# Fitting a minibinder to a MaoC-like domain

A phenylalanine on a loop, with leucines and other aromatic rings nearby, marked this site on the MaoC-like domain-containing protein from Chloroflexota. The starting design was a helical minibinder of 70 residues.

Target sequence: MEYLEDQEEKRIQALEPGDKFTTRWGTMSEGMIDSFVRLLGLDHPLFLSDEYAKKLGFKSRVSTGILTFGYMMGLLYKAGLLRDGIYMGTDKCTHRLPVFPGDMIRGEIELLDKRVTSKGDRIVVHYHWQVRNQNDEIVSDGINTCMFPATW

Starting binder: PDLVEEIVENSKALAKYFKKYNPDATPEEIADRVLTYVAIMRGMPPSALFEQIKDDKKRFVKKIDEVLKQ

The two are predicted to dock like this:
């Protein structure tokens, strides 16, 4: 696992439909989960208590799918992929497997389509994204819609 | 698709996770844990989801069992 390498910067405007992009790895830390849960008031014991989670059959407490998605967006942002973009929404977001404290995740995207607006000054893109863990398992996936300047 | 098929399709990896880390669990026990997790993730009480699926519970358990045998 080569998670300490420098990420090549890449803008989404440079991609064509069918092109793929993969982020570097990020670690889902205990502190990240604690901070996110407390900030948003998502304080169900499943997210905070190993004891509670073990009774449900998990090895430990789990991160929320919302945090997994947000972290994936951050990894794309650090790669420059989302620079100057306006996130418009997500469709078909599915959380398939929990992410545990200490897990590594990365985002993998495929550009689905790209269209120029009627004024010609912006592009609207749809991309499929998948979040994978250190075991190469898909933990979440969905489709994002974003708008970017046509010139960059 | 209907509720059972939606949950099963989205929970295959979770069901296998529960079997791996709880090898003595029955398919019904795993199905209940899947439903409980799904309810929590949807911000609803588990009892509400169990009520929605109650008339299809046997079918749900059977589909979970099929996933575990893959």
């Amino acid at each position: 696992m080569e998670y300490l390498e420098d990420q090549e910067e890449k803008r989404i405007q440079a991609l064509e439909p069918g092109d793929k992009f993969t982020t570097r790895w990020g670690t889902m830390s205990e502190g990240m989960i604690d901070s996110f849960v407390r900030l948003l008031g998502l304080d169900h014991p499943l997210f905070l208590s190993d004891e509670y989670a073990k009774k449900l059959g998990f090895k430990s407490r789990v991160s929320t799918g919302i945090l997994t998605f947000g972290y994936m967006m951050g990894l794309l942002y650090k790669a420059g992929l989302l620079r100057d973009g306006i996130y418009m929404g997500t469709d078909k977001c599915t959380h398939r497997l929990p992410v545990f404290p200490g897990d590594m995740i990365r985002g993998e995207i495929e550009l689905l389509d790209k269209r120029v607006t009627s004024k010609g000054d912006r592009i609207v893109v749809h991309y499929h994204w998948q979040v994978r863990n250190q075991n190469d398992e898909i933990v979440s996936d969905g489709i994002n819609t974003c708008m970017f300047p046509a010139t960059w | 698709p209907d509720l059972v098929e939606e949950i099963v399709e989205n929970s295959k990896a979770l069901a296998k996770y529960f079997k791996k880390y709880n090898p003595d669990a029955t398919p019904e026990e795993i199905a209940d844990r899947v439903l409980t997790y799904v309810a929590i993730m949807r911000g609803m009480p588990p009892s509400a989801l169990f009520e929605q699926i109650k008339d299809d519970k046997k079918r749900f358990v059977k589909k979970i069992d099929e996933v575990l045998k893959q």

That phenylalanine was target F58, and binder L14, Y17 and F18 from helix 1 gathered around it with Y37 from helix 2. Further along helix 2, I40 met target H44 and L46, and M41 met target F47.

Every structure and every shift in binding described here was computed, and none was measured. Each step was made on the parent sequence, meaning the best design up to that point.

## Step 1: F18L

Bearing F18L, the binder was predicted to bind the target more strongly. This helix 1 position lay against target G57 and F58 both before and after, so the contacts did not explain the gain. The smaller leucine may simply have fitted more comfortably beside the loop. L18 entered the parent sequence.

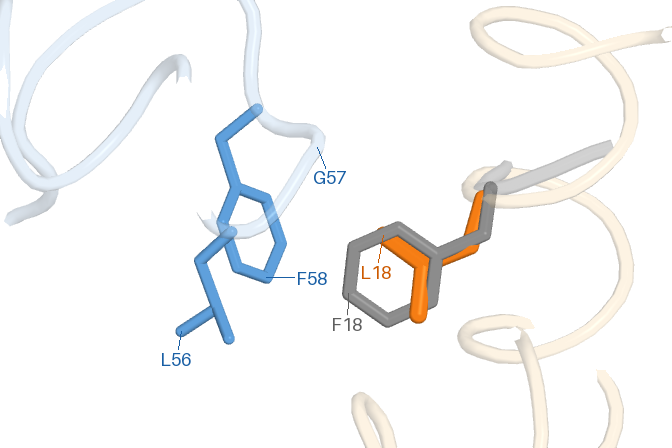
F18L is shown with the old side chain in gray, the new one in orange, and target L56, G57 and F58 in blue. Throughout, dashed lines are the polar contacts of just the one model drawn; some don't hold up in repeat predictions, and the text doesn't count them.

## Step 2: N10D

Carrying N10D, the binder was expected to bind better than the parent sequence. On helix 1, aspartate kept asparagine's contact with target T94, while binder M41 picked up target H95. A negative charge could plausibly suit nearby target R96, although the contacts at this step did not establish that. D10 was carried forward.

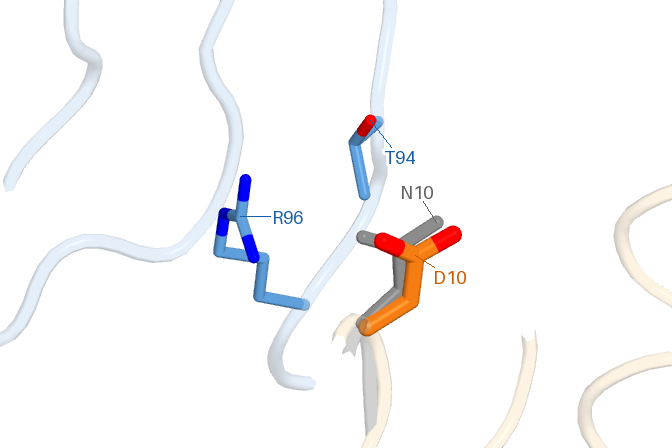
N10D is shown beside target T94 and R96.

## Step 3: D10S and R33L

With D10S and R33L together, the modelled interaction was strongly disfavoured. Aspartate had rested on target T94, whereas the shorter serine only grazed T94, H95 and R96. On helix 2, leucine kept arginine's contact with target L56, but binder M41 lost target H95. Looser packing at position 10 was a possible cause, though neither change was tested alone. Both were dropped.

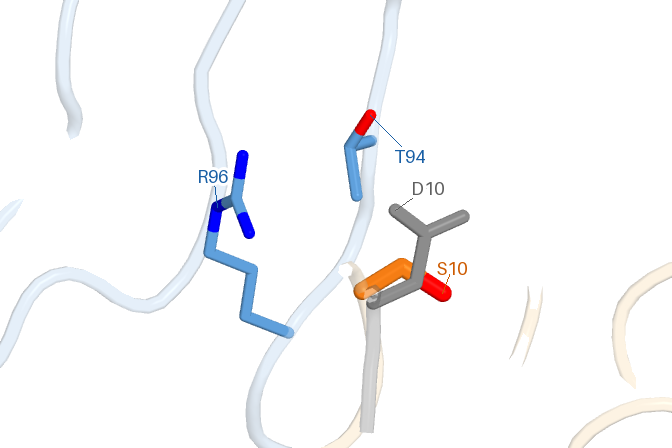
D10S is shown with target T94 and R96.

## Step 4: Y21K

Y21K left predicted binding about the same. At the end of helix 1, tyrosine had hardly reached target G57. Lysine lay against target K59, and binder M41 gained target T64. The added contact brought no clear benefit, perhaps because it put like charges together, and the parent sequence kept Y21.

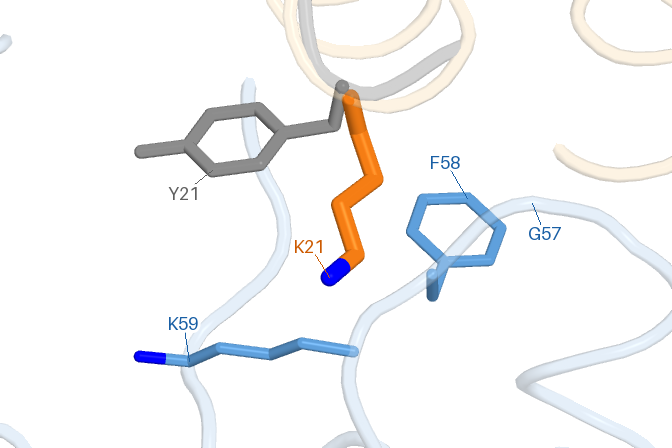
Y21K is shown near target G57, F58 and K59.

## Step 5: L14N and Y17N

Bearing L14N and Y17N, the binder was predicted to bind far less strongly. Both original helix 1 residues had covered target F58, and Y17 had also touched target F100 and hydrogen-bonded to the backbone of target K59. The variant could not be placed reliably, so its contacts were unknown. Small polar amides were presumably poor substitutes on this hydrophobic patch, but their effects could not be separated. Neither was kept.

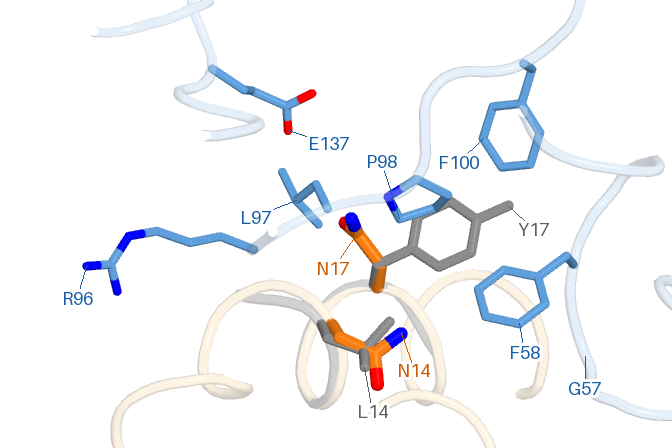
L14N and Y17N, laid onto the earlier design's pose, are shown with target residues including F58, L97, P98 and F100.

## Step 6: Y21E and Y37F

Carrying Y21E and Y37F, the binder was computed to bind better than the parent sequence. Position 21 stayed peripheral, with glutamate just brushing target G57 and K59. On helix 2, tyrosine had contacted target L46 and F58, whereas phenylalanine contacted F58 and P98. Losing the hydroxyl may have helped the ring settle among nonpolar neighbours, but the gain belonged to the pair. Both changes joined the parent sequence.

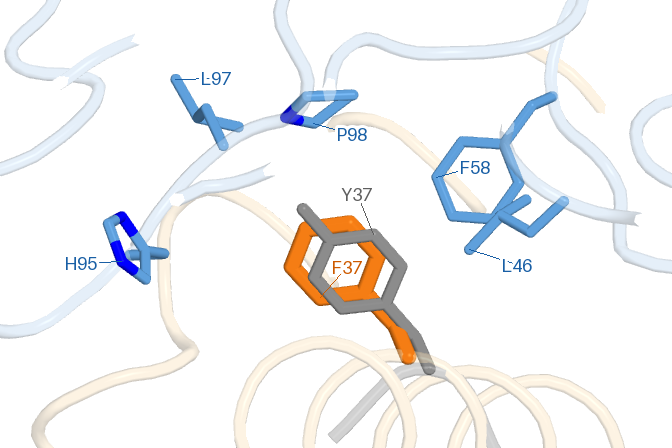
Y37F is shown among target L46, F58, H95, L97 and P98.

## Step 7: R33F and K69Q

With R33F and K69Q, the predicted interaction was essentially unaffected. Phenylalanine kept arginine's contact with target L56 and extended to G57, while binder E21 settled against target K59. Position 69, on helix 4, had no lasting contact with the target as either residue. The extra packing gave no evident advantage, and neither change was retained.

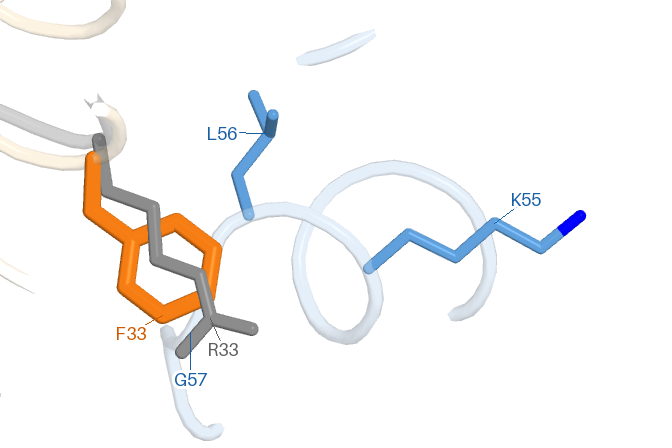
R33F is shown beside target K55, L56 and G57.

## Step 8: K20E

K20E made little difference to computed binding. Although position 20 belonged to helix 1, neither lysine nor glutamate engaged the target consistently, which probably explained why even a charge reversal was tolerated. K20 stayed.

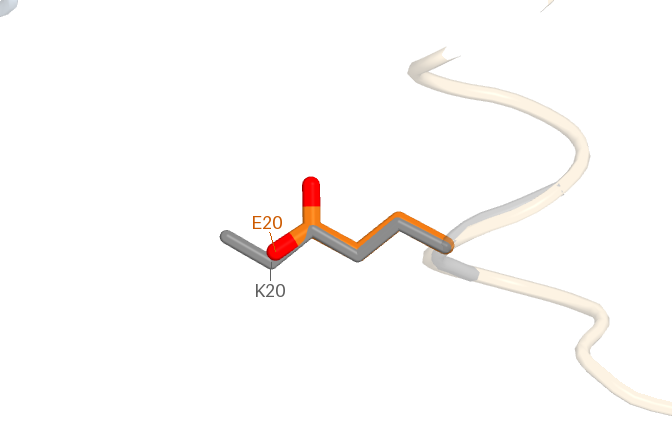
K20E is shown with no target residue close enough to draw.

## Step 9: R33F

Bearing R33F alone, the binder was predicted to bind with much the same strength. The ring again added target G57 to the existing L56 contact, and binder E21 again met target K59. This argued against K69Q having masked a benefit in step 7. Arginine's hydrocarbon stem apparently served about as well as a ring, and R33 remained.

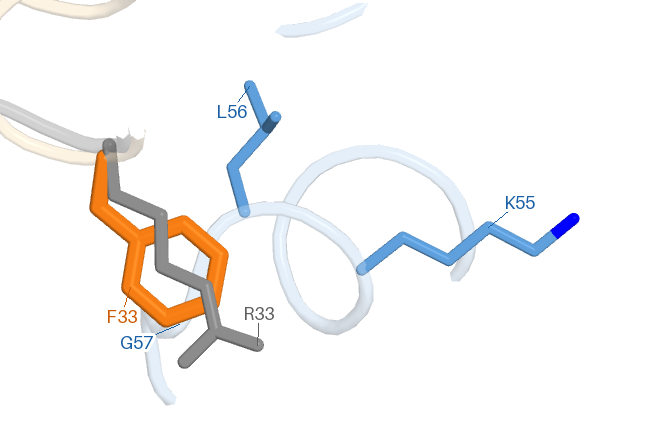
R33F is shown with target K55, L56 and G57.

## Step 10: T36S

Carrying T36S, the binder was expected to bind like the parent sequence. On helix 2, threonine had leaned on target L56, while serine, a methyl group smaller, scarcely reached it. That contact seemed to contribute little. The parent sequence kept T36.

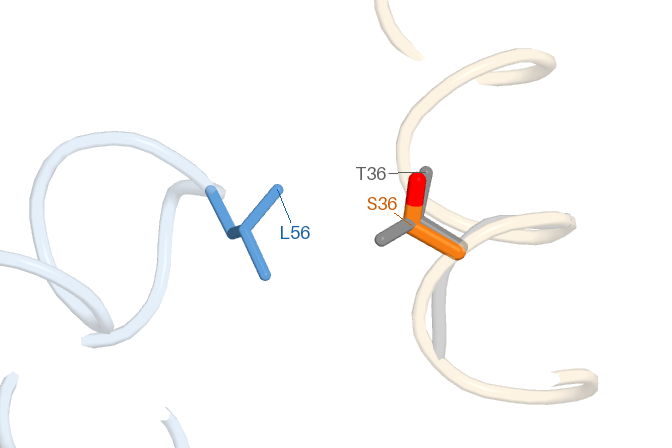
T36S is shown next to target L56.

## Step 11: A13V

With A13V, the modelled interaction was strongly disfavoured. Both alanine and valine touched target L97 from helix 1, and in the variant binder L14 reached L97 too. Lost contact therefore did not explain the result. Valine's branched side chain may have crowded a close fit, and it is also less suited to helices than alanine. A13 stayed.

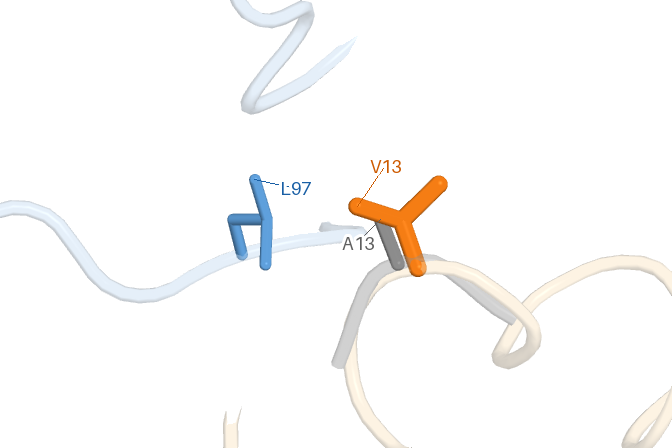
A13V is shown next to target L97.

## Step 12: P45S

P45S left predicted binding roughly unchanged. This binder loop position made no sustained target contact with either residue. Replacing proline generally frees the backbone, but any such effect seemed not to reach the interface. The change was not carried forward.

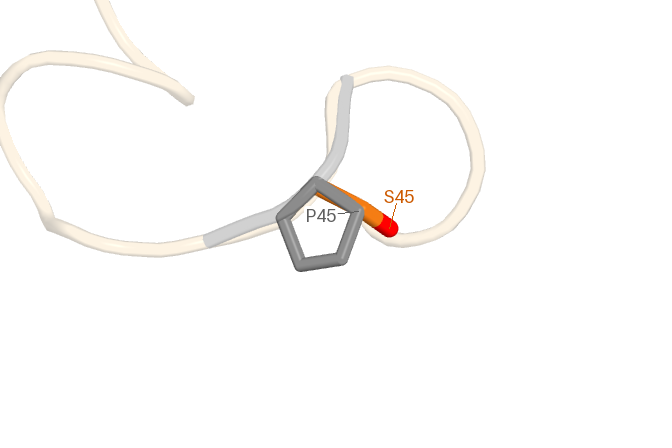
P45S is shown without target residues, as none lies close enough.

## Step 13: E21W

Bearing E21W, the binder was predicted to bind less strongly. Glutamate had skimmed target G57 and K59, while tryptophan skimmed only G57. The large ring found little to cover, and a loose attraction to the positive charge of target K59 may have been lost, although such faint contacts left the cause uncertain. E21 was retained.

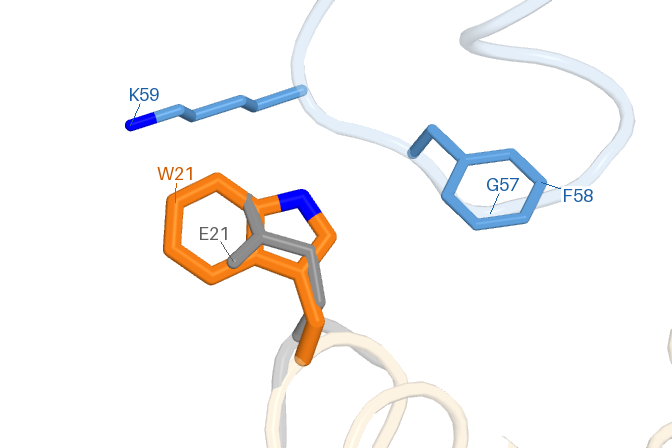
E21W is shown near target G57, F58 and K59.

## Step 14: L14F

Carrying L14F, the binder was computed to bind far worse than the parent sequence. Phenylalanine kept leucine's contact with target F58 and added P98, but the surroundings suffered. Binder D10 lost a salt bridge that it made with target R96 in the parent sequence. Binder L18 came away from target F58, and binder N22 lost its packing against target G57. The larger ring probably wedged helix 1 out of position, and L14 stayed.

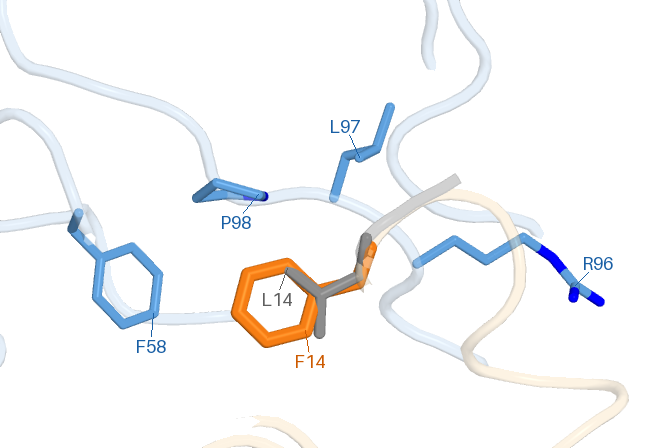
L14F is shown with target F58, R96, L97 and P98.

## Step 15: F37H

With F37H, the predicted interaction was strongly disfavoured. Phenylalanine had spanned target F58 and P98, whereas histidine held only F58. A smaller, more polar ring seemed poorly matched to this hydrophobic spot, where its nitrogens could be costly to bury. The change was discarded.

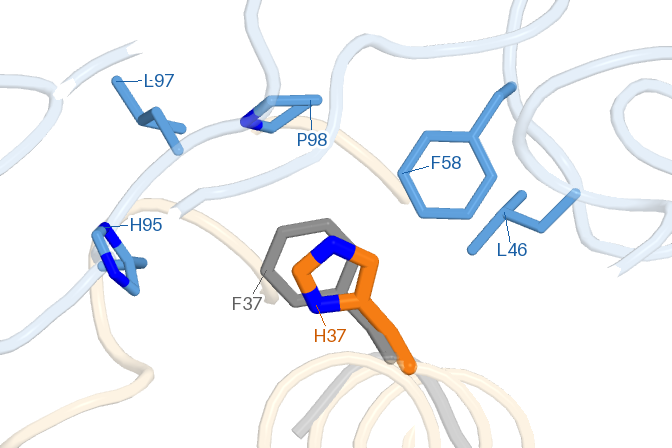
F37H is shown among target L46, F58, H95, L97 and P98.

## Step 16: F37M

F37M greatly weakened modelled binding. Methionine kept target F58 but exchanged P98 for L46, the same partners that the original tyrosine had. Hydrophobicity alone was evidently insufficient. Taken with histidine, this suggested a preference for a rigid, nonpolar ring able to reach target P98. F37 remained.

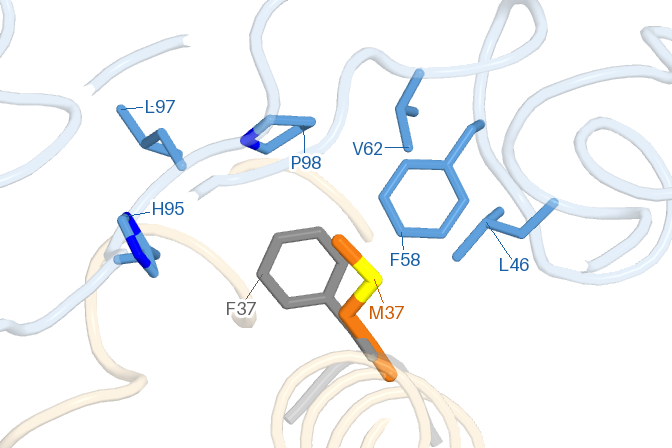
F37M is shown with target residues including L46, F58, V62 and P98.

## Step 17: D10N

Bearing D10N, the binder was predicted to bind about as strongly as before. Asparagine kept the contact with target T94 and replaced the salt bridge to target R96 with a hydrogen bond, which may have compensated. The opposite change had helped in step 2, so the value of the charge possibly depended on the rest of the sequence. D10 stayed.

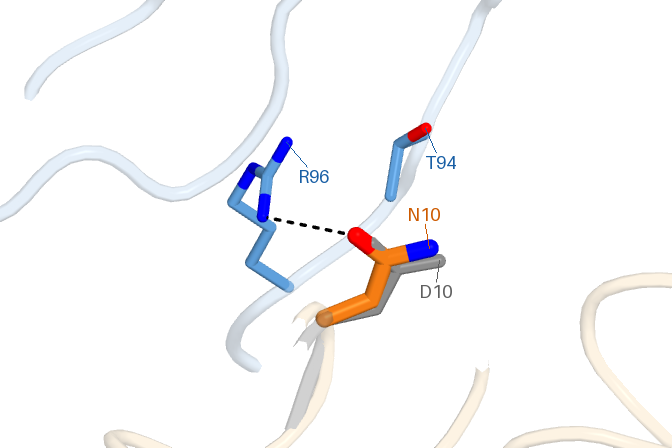
D10N is shown beside target T94 and R96.

## Step 18: M41K

Carrying M41K, the binder was expected to bind worse than the parent sequence. On helix 2, methionine had nestled against target F47 and H95. Lysine gave up that packing and hydrogen-bonded to the backbone of target S63. The bond probably could not repay the lost packing and the cost of partly burying a charge. M41 was kept.

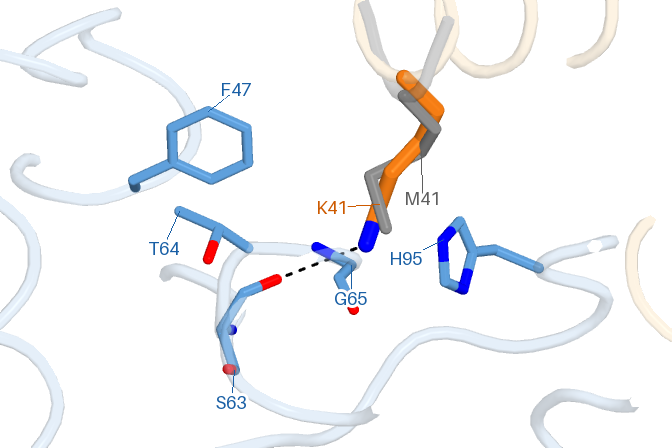
M41K is shown with target F47, S63, T64, G65 and H95.

## The final design and what the target wanted

The best design came from step 6 and carried N10D, F18L, Y21E and Y37F. It was predicted to bind far better than the start, with a confidently modelled interface.

Final binder: PDLVEEIVEDSKALAKYLKKENPDATPEEIADRVLTFVAIMRGMPPSALFEQIKDDKKRFVKKIDEVLKQ

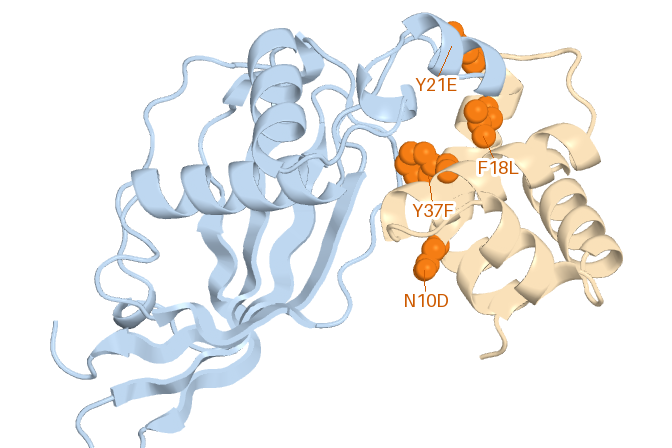
The whole final complex is shown with the target in pale blue, the binder in pale orange, and side chains that differ from the start as orange spheres.

The predictions favoured a closely fitted hydrophobic cluster around target F58: leucines at binder positions 14 and 18, tyrosine at 17, and phenylalanine at 37 reaching target P98. Binder Y17 and N22 also hydrogen-bonded to the target loop's backbone, though neither was tested alone. Around this cluster, the models preferred a small alanine at binder position 13 against target L97, methionine at 41 against target F47 and H95, and aspartate or asparagine at 10 beside target T94 and R96. Binder I40 covered target H44, L46 and F47 but was never varied.

Binder positions 20, 36, 45 and 69 tolerated the changes tried, and 33 accepted phenylalanine. The predictions argued against extra bulk at 13 or 14, paired asparagines at 14 and 17, serine at 10 combined with leucine at 33, tryptophan at 21, histidine or methionine at 37, and lysine at 41. On this surface, they favoured side chains of matching size and shape over those that merely added contact.